The target is a copper chaperone from Bacteroidota.

Target sequence: MDALPQKTVLIFKTNIKHHDDVSVVTPLLNQTHGIHQWNVATDDVDKVLRIETFQLQADEIINLINSAGYHCEEFLY

Starting minibinder sequence: MSEEKLRRMAELILRAYARMTPPERRVFRRKFRRLVRKGLSPEEIVEEMLRFLARFQGEPEEYERVLREQ

A model of the two together, with the target as the first chain:
């Protein structure tokens, strides 16, 4: 029973590394309904993208980031 | 750095870790292991981990404030 929606955290490896890359993905992520909060650690070796969401699936985020021209794969390890 | 600042940074890191999901903890541990392999001192590791958390978790105000203290 889901009386209250459960916030989930999705983690991805990306190649979003420069300020300009962040500028490209920022409006895409900010406009996406269902993303509660997002962060990208561009100084990390895997450039991890962290998404807080109630409803979105990993594939939806992967497709969005890929459409902007960036690599994105789910970090499950 | 002062013992008080180090204690506050460590406390912030421990609280953050306690709230992490399993995938987040794996990223955290990967980062920690890499810093250890680089030969950083414990104080340097705590500081770098807090810098990482500020970017990774989006709680920059408190983390950045503590990092800026003398």
């Amino acid at each position: 029973m889901d009386a209250l929606p459960q916030k989930t955290v999705l983690i991805f490896k990306t190649n979003i590394k420069h300020h300009d890359d962040v500028s490209v993905v920022t409006p895409l992520l900010n406009q996406t309904h269902g993303i509660h909060q997002w962060n990208v650690a561009t100084d990390d070796v895997d450039k991890v993208l962290r998404i807080e969401t109630f409803q979105l699936q990993a594939d939806e985020i992967i497709n969005l980031i890929n459409s902007a021209g960036y690599h994105c794969e789910e970090f499950l390890y | 750095m002062s013992e008080e600042k180090l204690r506050r940074m460590a406390e912030l890191i421990l609280r953050a870790y306690a709230r992490m999901t399993p995938p987040e903890r794996r990223v955290f541990r990967r980062k920690f292991r890499r810093l250890v392999r680089k030969g950083l001192s414990p104080e340097e590791i705590v500081e770098e981990m807090l810098r990482f958390l500020a970017r990774f978790q989006g709680e920059p105000e408190e983390y950045e404030r503590v990092l800026r203290e003398q």

Every structure here is a prediction, and every effect on binding is computed from those models rather than measured.

What happens when the binder takes V27Q and K31H together, both in its second helix?

Predicted affinity is far lower, and the candidate cannot be placed reliably on the target. In the starting design, the binder's V27 rests against the target's hydrophobic V48 and F75, while K31 only grazes the target's D43 and D44. A polar glutamine plausibly suits that greasy patch poorly, but its effect cannot be separated from the histidine's. The starting design remains the parent sequence, on which the next candidate is built.

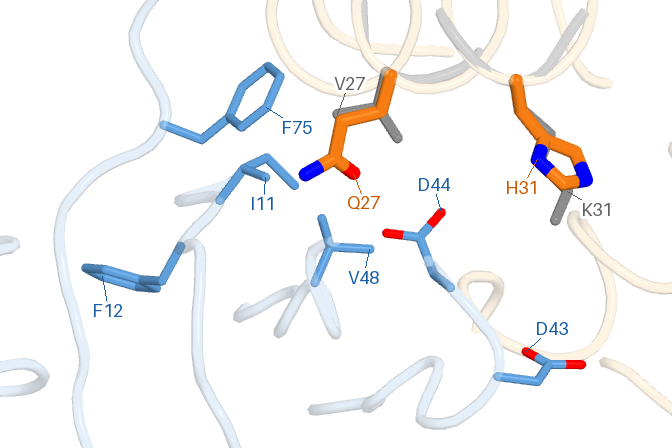
V27Q and K31H laid onto the parent's pose near target D43, D44, V48 and F75, with old side chains in gray, new ones in orange and target residues in blue. Each close-up shows one of several predicted models, with close polar atoms joined by dashes; the discussion ignores those that don't recur across predictions.

How does the binder respond to E24K, a charge reversal early in the second helix?

Its predicted affinity is far lower. The binder's E24 forms a salt bridge with the target's R50 and lies against V9 and I11 on a target strand. With lysine there, no dependable binding arrangement emerges. The likely cause is that attraction to R50 has become repulsion between positive charges. The mutation is dropped.

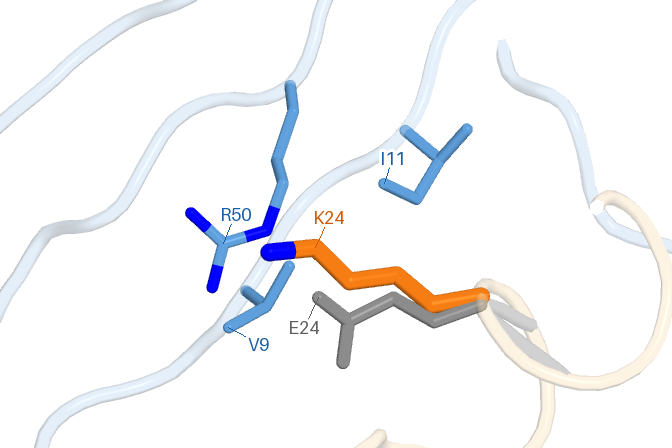
E24K laid onto the parent's pose, beside target V9, I11 and R50.

What does R30L, midway along the same helix, do?

It leaves predicted affinity about the same. The binder's R30 pairs with D44 and D46 in an acidic loop of the target and also touches V45 there. Leucine instead settles against the target's aromatic F75 and Y77.

The neighbors adjust too. Binder K31 takes up salt bridges to target D44 and D46, binder V27 trades target V48 for I11, and binder R34 leaves target V45. The new contacts appear to make up for the old ones, and the parent sequence keeps R30.

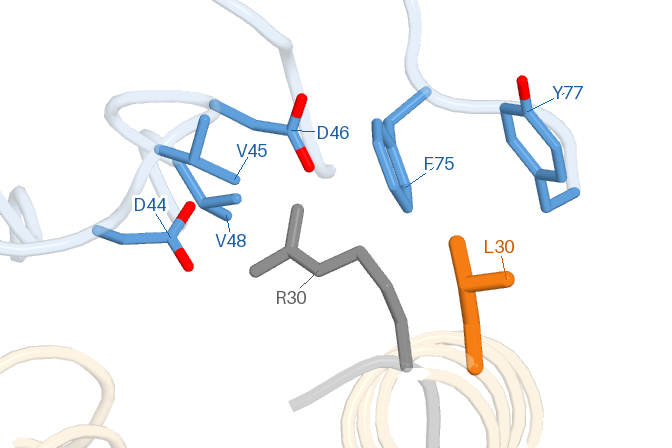
R30L among target D44, V45, D46, F75 and Y77.

And R55Q, in the binder's third helix?

Predicted affinity is far higher. The arginine lies against the target's A41 and D43 and forms a salt bridge with D43. Glutamine stays against both residues and replaces the bridge with hydrogen bonds to the backbone and side chains of target T42 and D43. Elsewhere, binder E24 loses touch with target I11.

An acidic loop might seem to call for a positive charge, but a shorter amide that can both donate and accept hydrogen bonds apparently fits this stretch more closely. R55Q becomes part of the parent sequence.

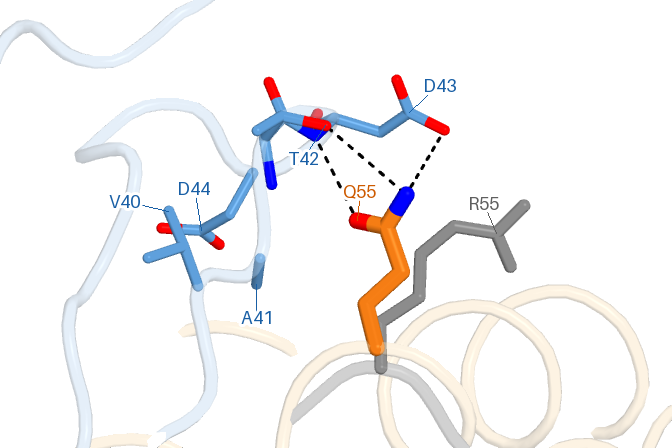
R55Q beside the target stretch from V40 to D44.

What comes of pairing R34E in the second helix with Q57M in the third?

The pair gives higher predicted affinity. Binder position 34 touches the target's V45 with either side chain, although glutamate brings a negative charge close to the target's D44. At binder position 57, a backbone hydrogen bond to the target's Q37 gives way to methionine lying against the target's R50.

A flexible, nonpolar methionine can fit along the carbon stem of an arginine, which may outweigh the charge repulsion at position 34. Neither mutation is tested alone, however, so neither can take the credit. Both join R55Q in the parent sequence.

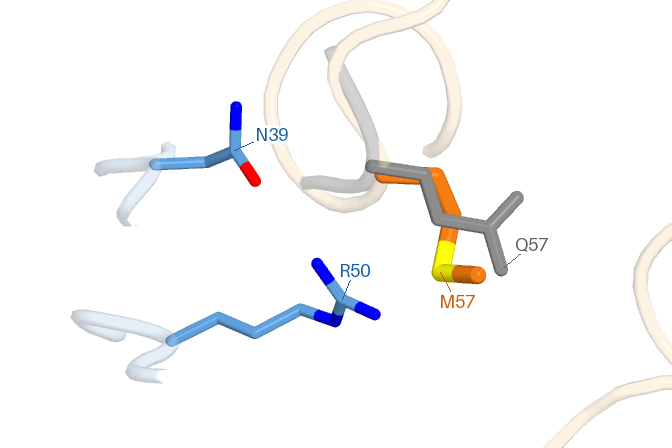
Q57M with target N39 and R50.

Does T21L, in the loop before the binder's second helix, make a difference?

Predicted affinity is essentially unchanged. Threonine touches the target's V9, and leucine does the same without finding another partner. A larger, more hydrophobic side chain seems to have little more to gain here, and T21 stays.

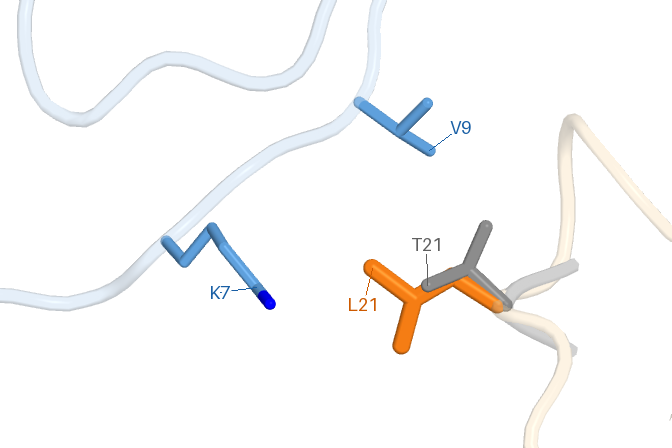
T21L near target K7 and V9.

How does a candidate with V27A in the second helix and Q55R in the third fare?

It has lower predicted affinity than the parent sequence. The binder's V27 now reaches the target's I11, V48 and F75, whereas the smaller alanine reaches only F75. Arginine at binder position 55 restores the salt bridge to target D43 but gives up glutamine's hydrogen bonds to T42 and D43.

The earlier result for R55Q suggests that reversing it contributes to the loss. Thinner hydrophobic contact at position 27 may also matter, though its share is unknown. Neither mutation is kept.

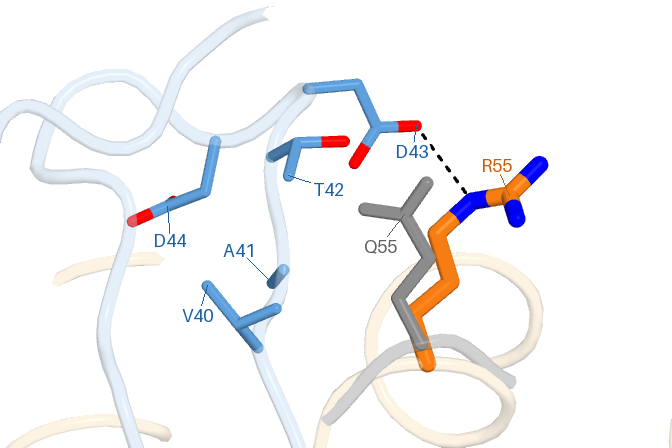
Q55R alongside target A41, T42, D43 and D44.

What if the loop mutation T21L is combined with E24D in the second helix?

There is no appreciable change in predicted affinity. The binder's L21 touches target T8 as well as V9, and its D24 preserves both the contact with V9 and the salt bridge to target R50. Binder V27 slips away from target V48. These small shifts either cancel or matter little, and the parent sequence stands.

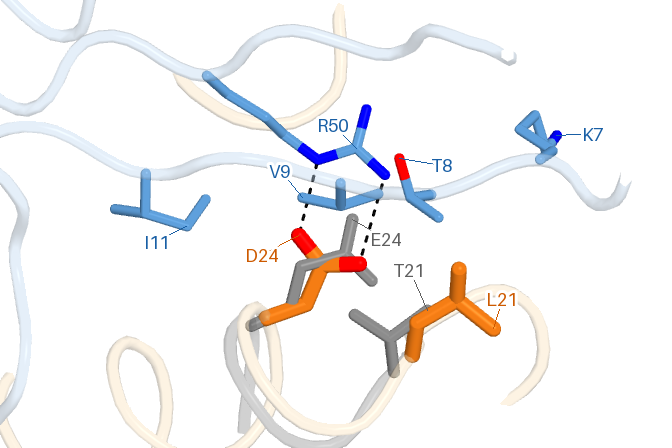
T21L and E24D with target T8, V9, I11 and R50.

What does E24D do on its own?

Predicted affinity again holds about level. Aspartate is one carbon shorter than glutamate, and in this candidate it no longer reaches the target's V9, yet it still pairs with the target's R50. This suggests that the negative charge matters more at binder position 24 than the exact length of the side chain. E24 is retained.

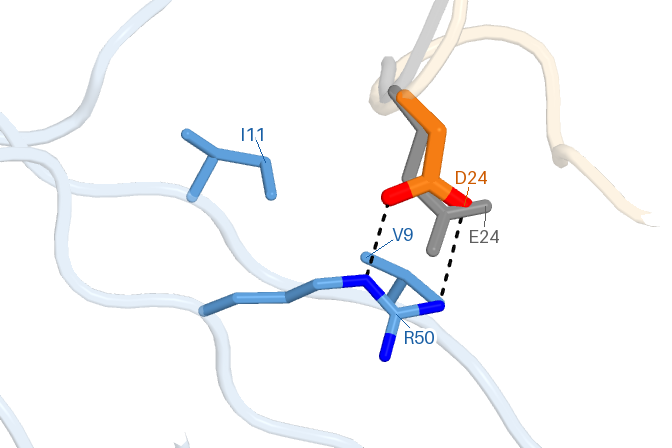
E24D next to target V9, I11 and R50.

What follows from changing neighbors in the third helix, with Q55H and F56Y?

The result is far lower predicted affinity. Histidine at binder position 55 still touches target A41 and makes a hydrogen bond to the backbone of V40, but glutamine's bonds to target T42 and D43 are gone. Tyrosine keeps phenylalanine's contacts with target I11, V48 and R50 and adds a backbone hydrogen bond to N39.

The disturbance spreads along the helix: binder F52 parts from target A41 and V48, and binder M57 from target R50. New contacts from binder P23 to target I11 and from binder R30 to target V45 evidently do not compensate. The third helix probably sits less snugly, although this candidate alone cannot show which mutation is responsible. Both are discarded.

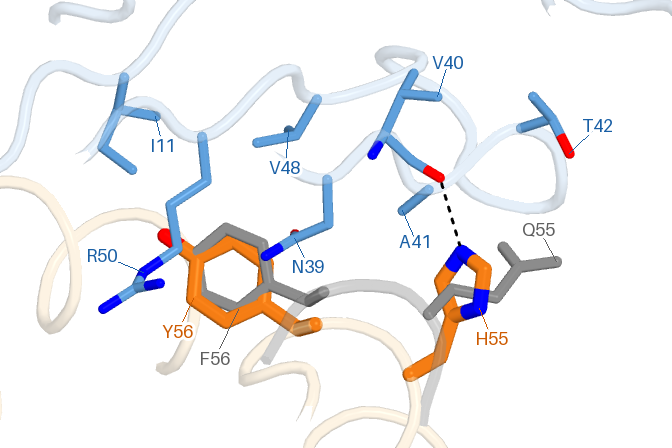
Q55H and F56Y amid target I11, N39, V40, A41, V48 and R50.

Where does E24A, in the second helix, leave the binder?

Predicted affinity comes out lower. Alanine merely brushes the target's I11, with neither the salt bridge to target R50 nor the contact with V9. Since aspartate also gives up V9 at no evident cost, the missing charge pair is the likelier explanation. The parent sequence keeps its glutamate.

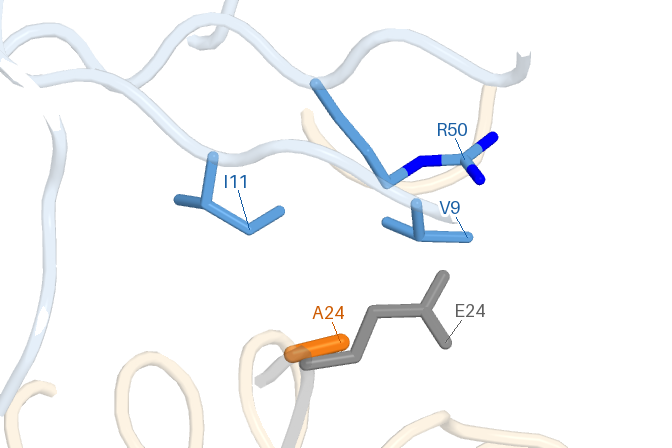
E24A shown with target V9, I11 and R50.

What about lysines at two places in the second helix, E24K and R30K?

This candidate's predicted affinity is far lower, and its position on the target is uncertain. In the parent sequence, E24 pairs with target R50, while R30 bridges to target D44 and D46 and leans on F75. R30K preserves the positive charge, whereas E24K reverses a negative one. Because E24K alone does similar damage in the starting design, it is probably enough to explain the result, which says little about lysine at position 30. Neither mutation goes forward.

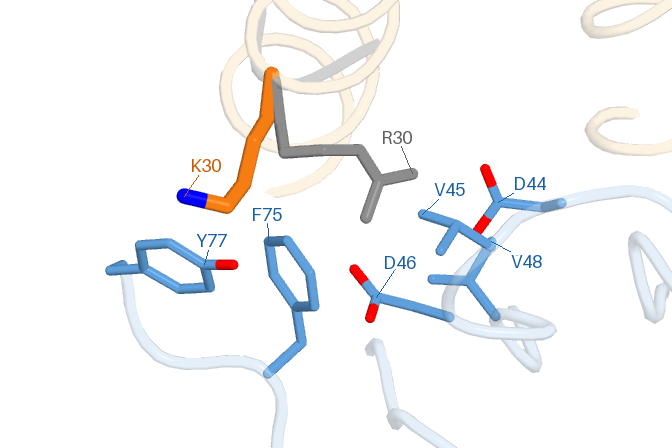
R30K laid onto the parent's pose, near target D44, D46, F75 and Y77.

How do K31E and E34M, further along that helix, affect the design?

Together they lower predicted affinity. In the current parent sequence, K31 forms a salt bridge with the target's D44, and glutamate turns that into a meeting of like charges. E34M removes a similar repulsion with D44 while keeping the contact with target V45. In addition, binder R30 no longer rests against target D46, and binder F52 loses target A41 and V48.

In effect, the negative charge moves to another spot beside D44 and a favorable pairing disappears. That points toward K31E, though the mutations are not tested separately. The parent sequence is left as it is.

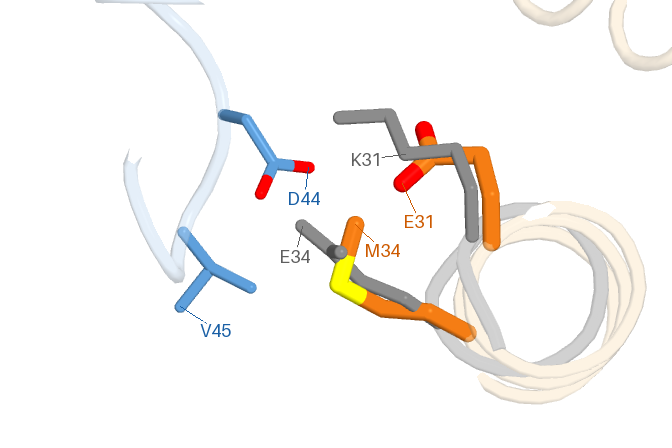
K31E and E34M beside target D44 and V45.

What is the effect of F56Y alone, in the third helix?

Predicted affinity is lower with the tyrosine. Either ring sits against the target's I11, V48 and R50, and binder R30 even gains a contact with target Y77, so the contacts do not explain the loss. One possibility is that a hydroxyl group is costly to bury in this largely nonpolar spot. The drop is smaller than when Q55H accompanies F56Y, which suggests that the histidine does harm of its own in that pair. F56 remains.

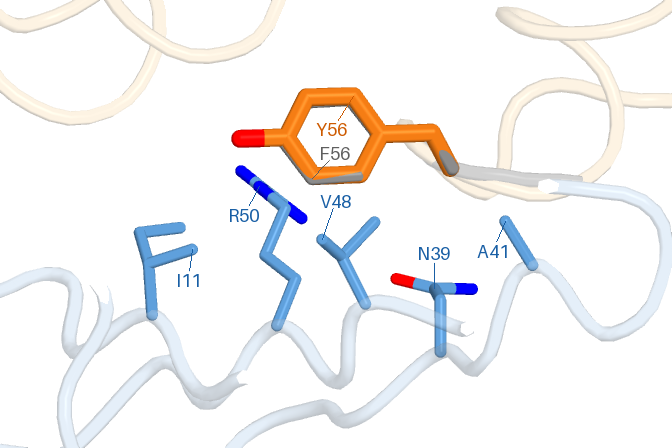
F56Y surrounded by target I11, N39, A41, V48 and R50.

How does R30A, in the second helix, compare with the parent sequence?

It is lower in predicted affinity. Alanine loses the salt bridges to target D44 and D46 and hardly reaches F75, and binder V27 also loses contact with target V48. Leucine, tried in the starting design, gives up the same bridges without a net penalty, but it lies against target F75 and Y77 while binder K31 takes over the charge pairing. Position 30 therefore seems to need a side chain large enough to engage either the acidic loop or the aromatic residues. R30 is kept.

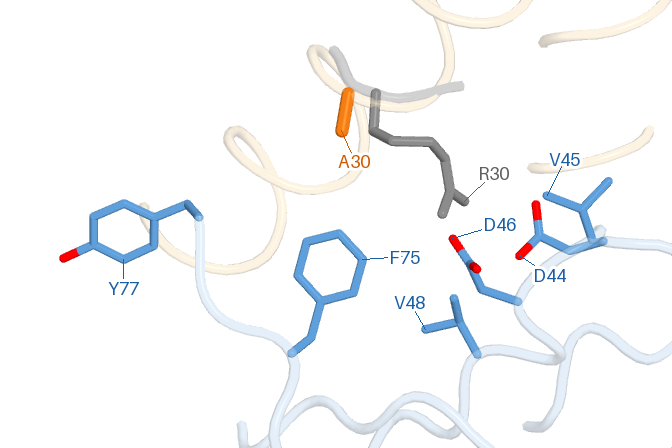
R30A with target D44, D46, V48, F75 and Y77.

What does E24K do by itself, now that the parent sequence carries R34E, R55Q and Q57M?

Predicted affinity is once more far lower. The binder is modelled in a different pose, with the lysine against the target's Y77 and away from glutamate's partners, target V9 and R50. The gains made elsewhere apparently cannot hold a positive charge opposite R50, and the mutation is rejected.

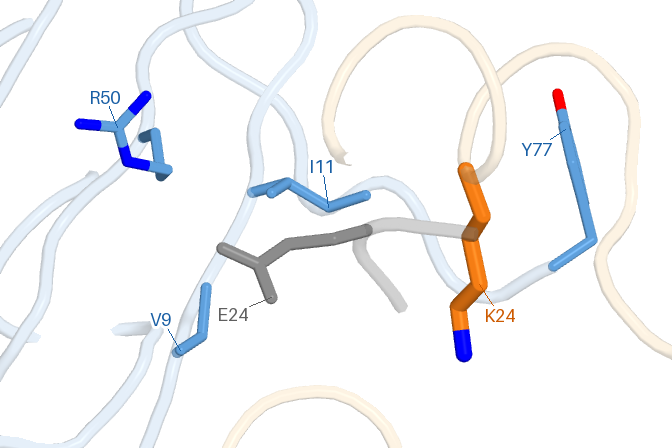
E24K with target V9, I11, R50 and Y77.

And what happens with Q55G, in the third helix?

Glycine gives lower predicted affinity. Without a side chain, binder position 55 only skims the target's N39, losing its contacts with A41 and D43 and its hydrogen bonds to T42 and D43. Binder M57 also comes away from target R50. Glycine may loosen the helix as well, but the missing hydrogen bonds are what it shares with arginine and histidine here, making them the most consistent explanation. Q55 stays.

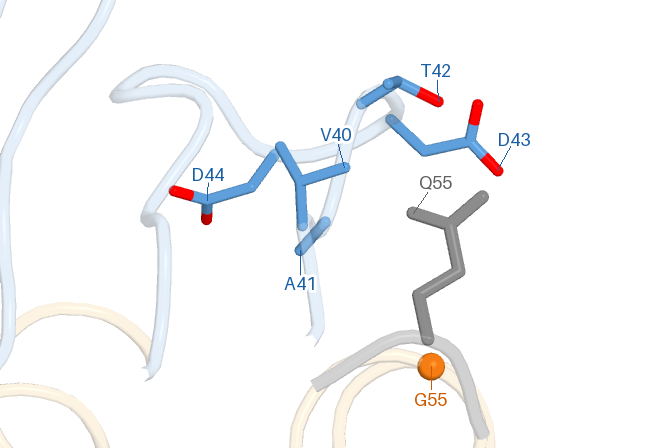
Q55G beside target V40, A41, T42, D43 and D44.

Which design comes out best overall?

It is the starting design with R34E, R55Q and Q57M. Its predicted affinity is far higher than at the start, and its interface is modelled with confidence.

Final sequence: MSEEKLRRMAELILRAYARMTPPERRVFRRKFRELVRKGLSPEEIVEEMLRFLAQFMGEPEEYERVLREQ

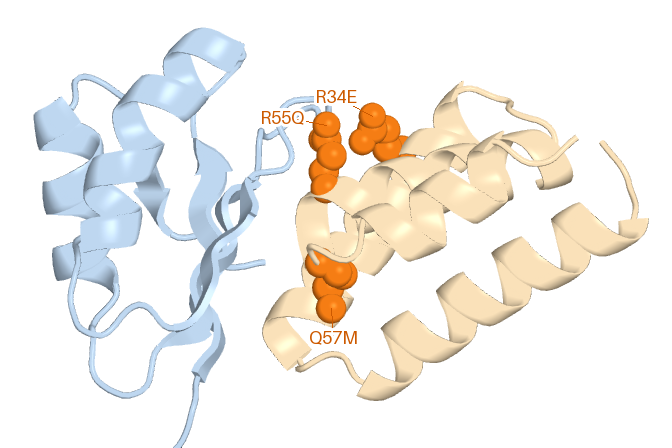
The whole final complex, with the target in pale blue, the binder in pale orange and the side chains from R34E, R55Q and Q57M as orange spheres.

What, then, does this target want from a binder?

The predictions favor a nonpolar center, with binder V27, F52 and F56 covering the target's I11, A41, V48 and F75. Phenylalanine is preferred to tyrosine at position 56, and candidates with a smaller or polar residue at 27 fare worse, though each carries another mutation too. Binder R26 holds the target's terminal Y77, but neither it nor F52 is tested by mutation. M57 and E34 are supported only as a pair, while position 21 accepts threonine or leucine.

Around that center, the predictions favor well-matched polar partners: glutamate or aspartate at binder position 24 for the target's R50, and glutamine at 55 to hydrogen bond with the target's T42 and D43. Binder R30 and K31 complement the target's D44 and D46, with leucine a workable alternative at 30 in the starting design. The models argue most strongly against lysine at 24, and also against replacing Q55 or trimming position 24 or 30 to alanine.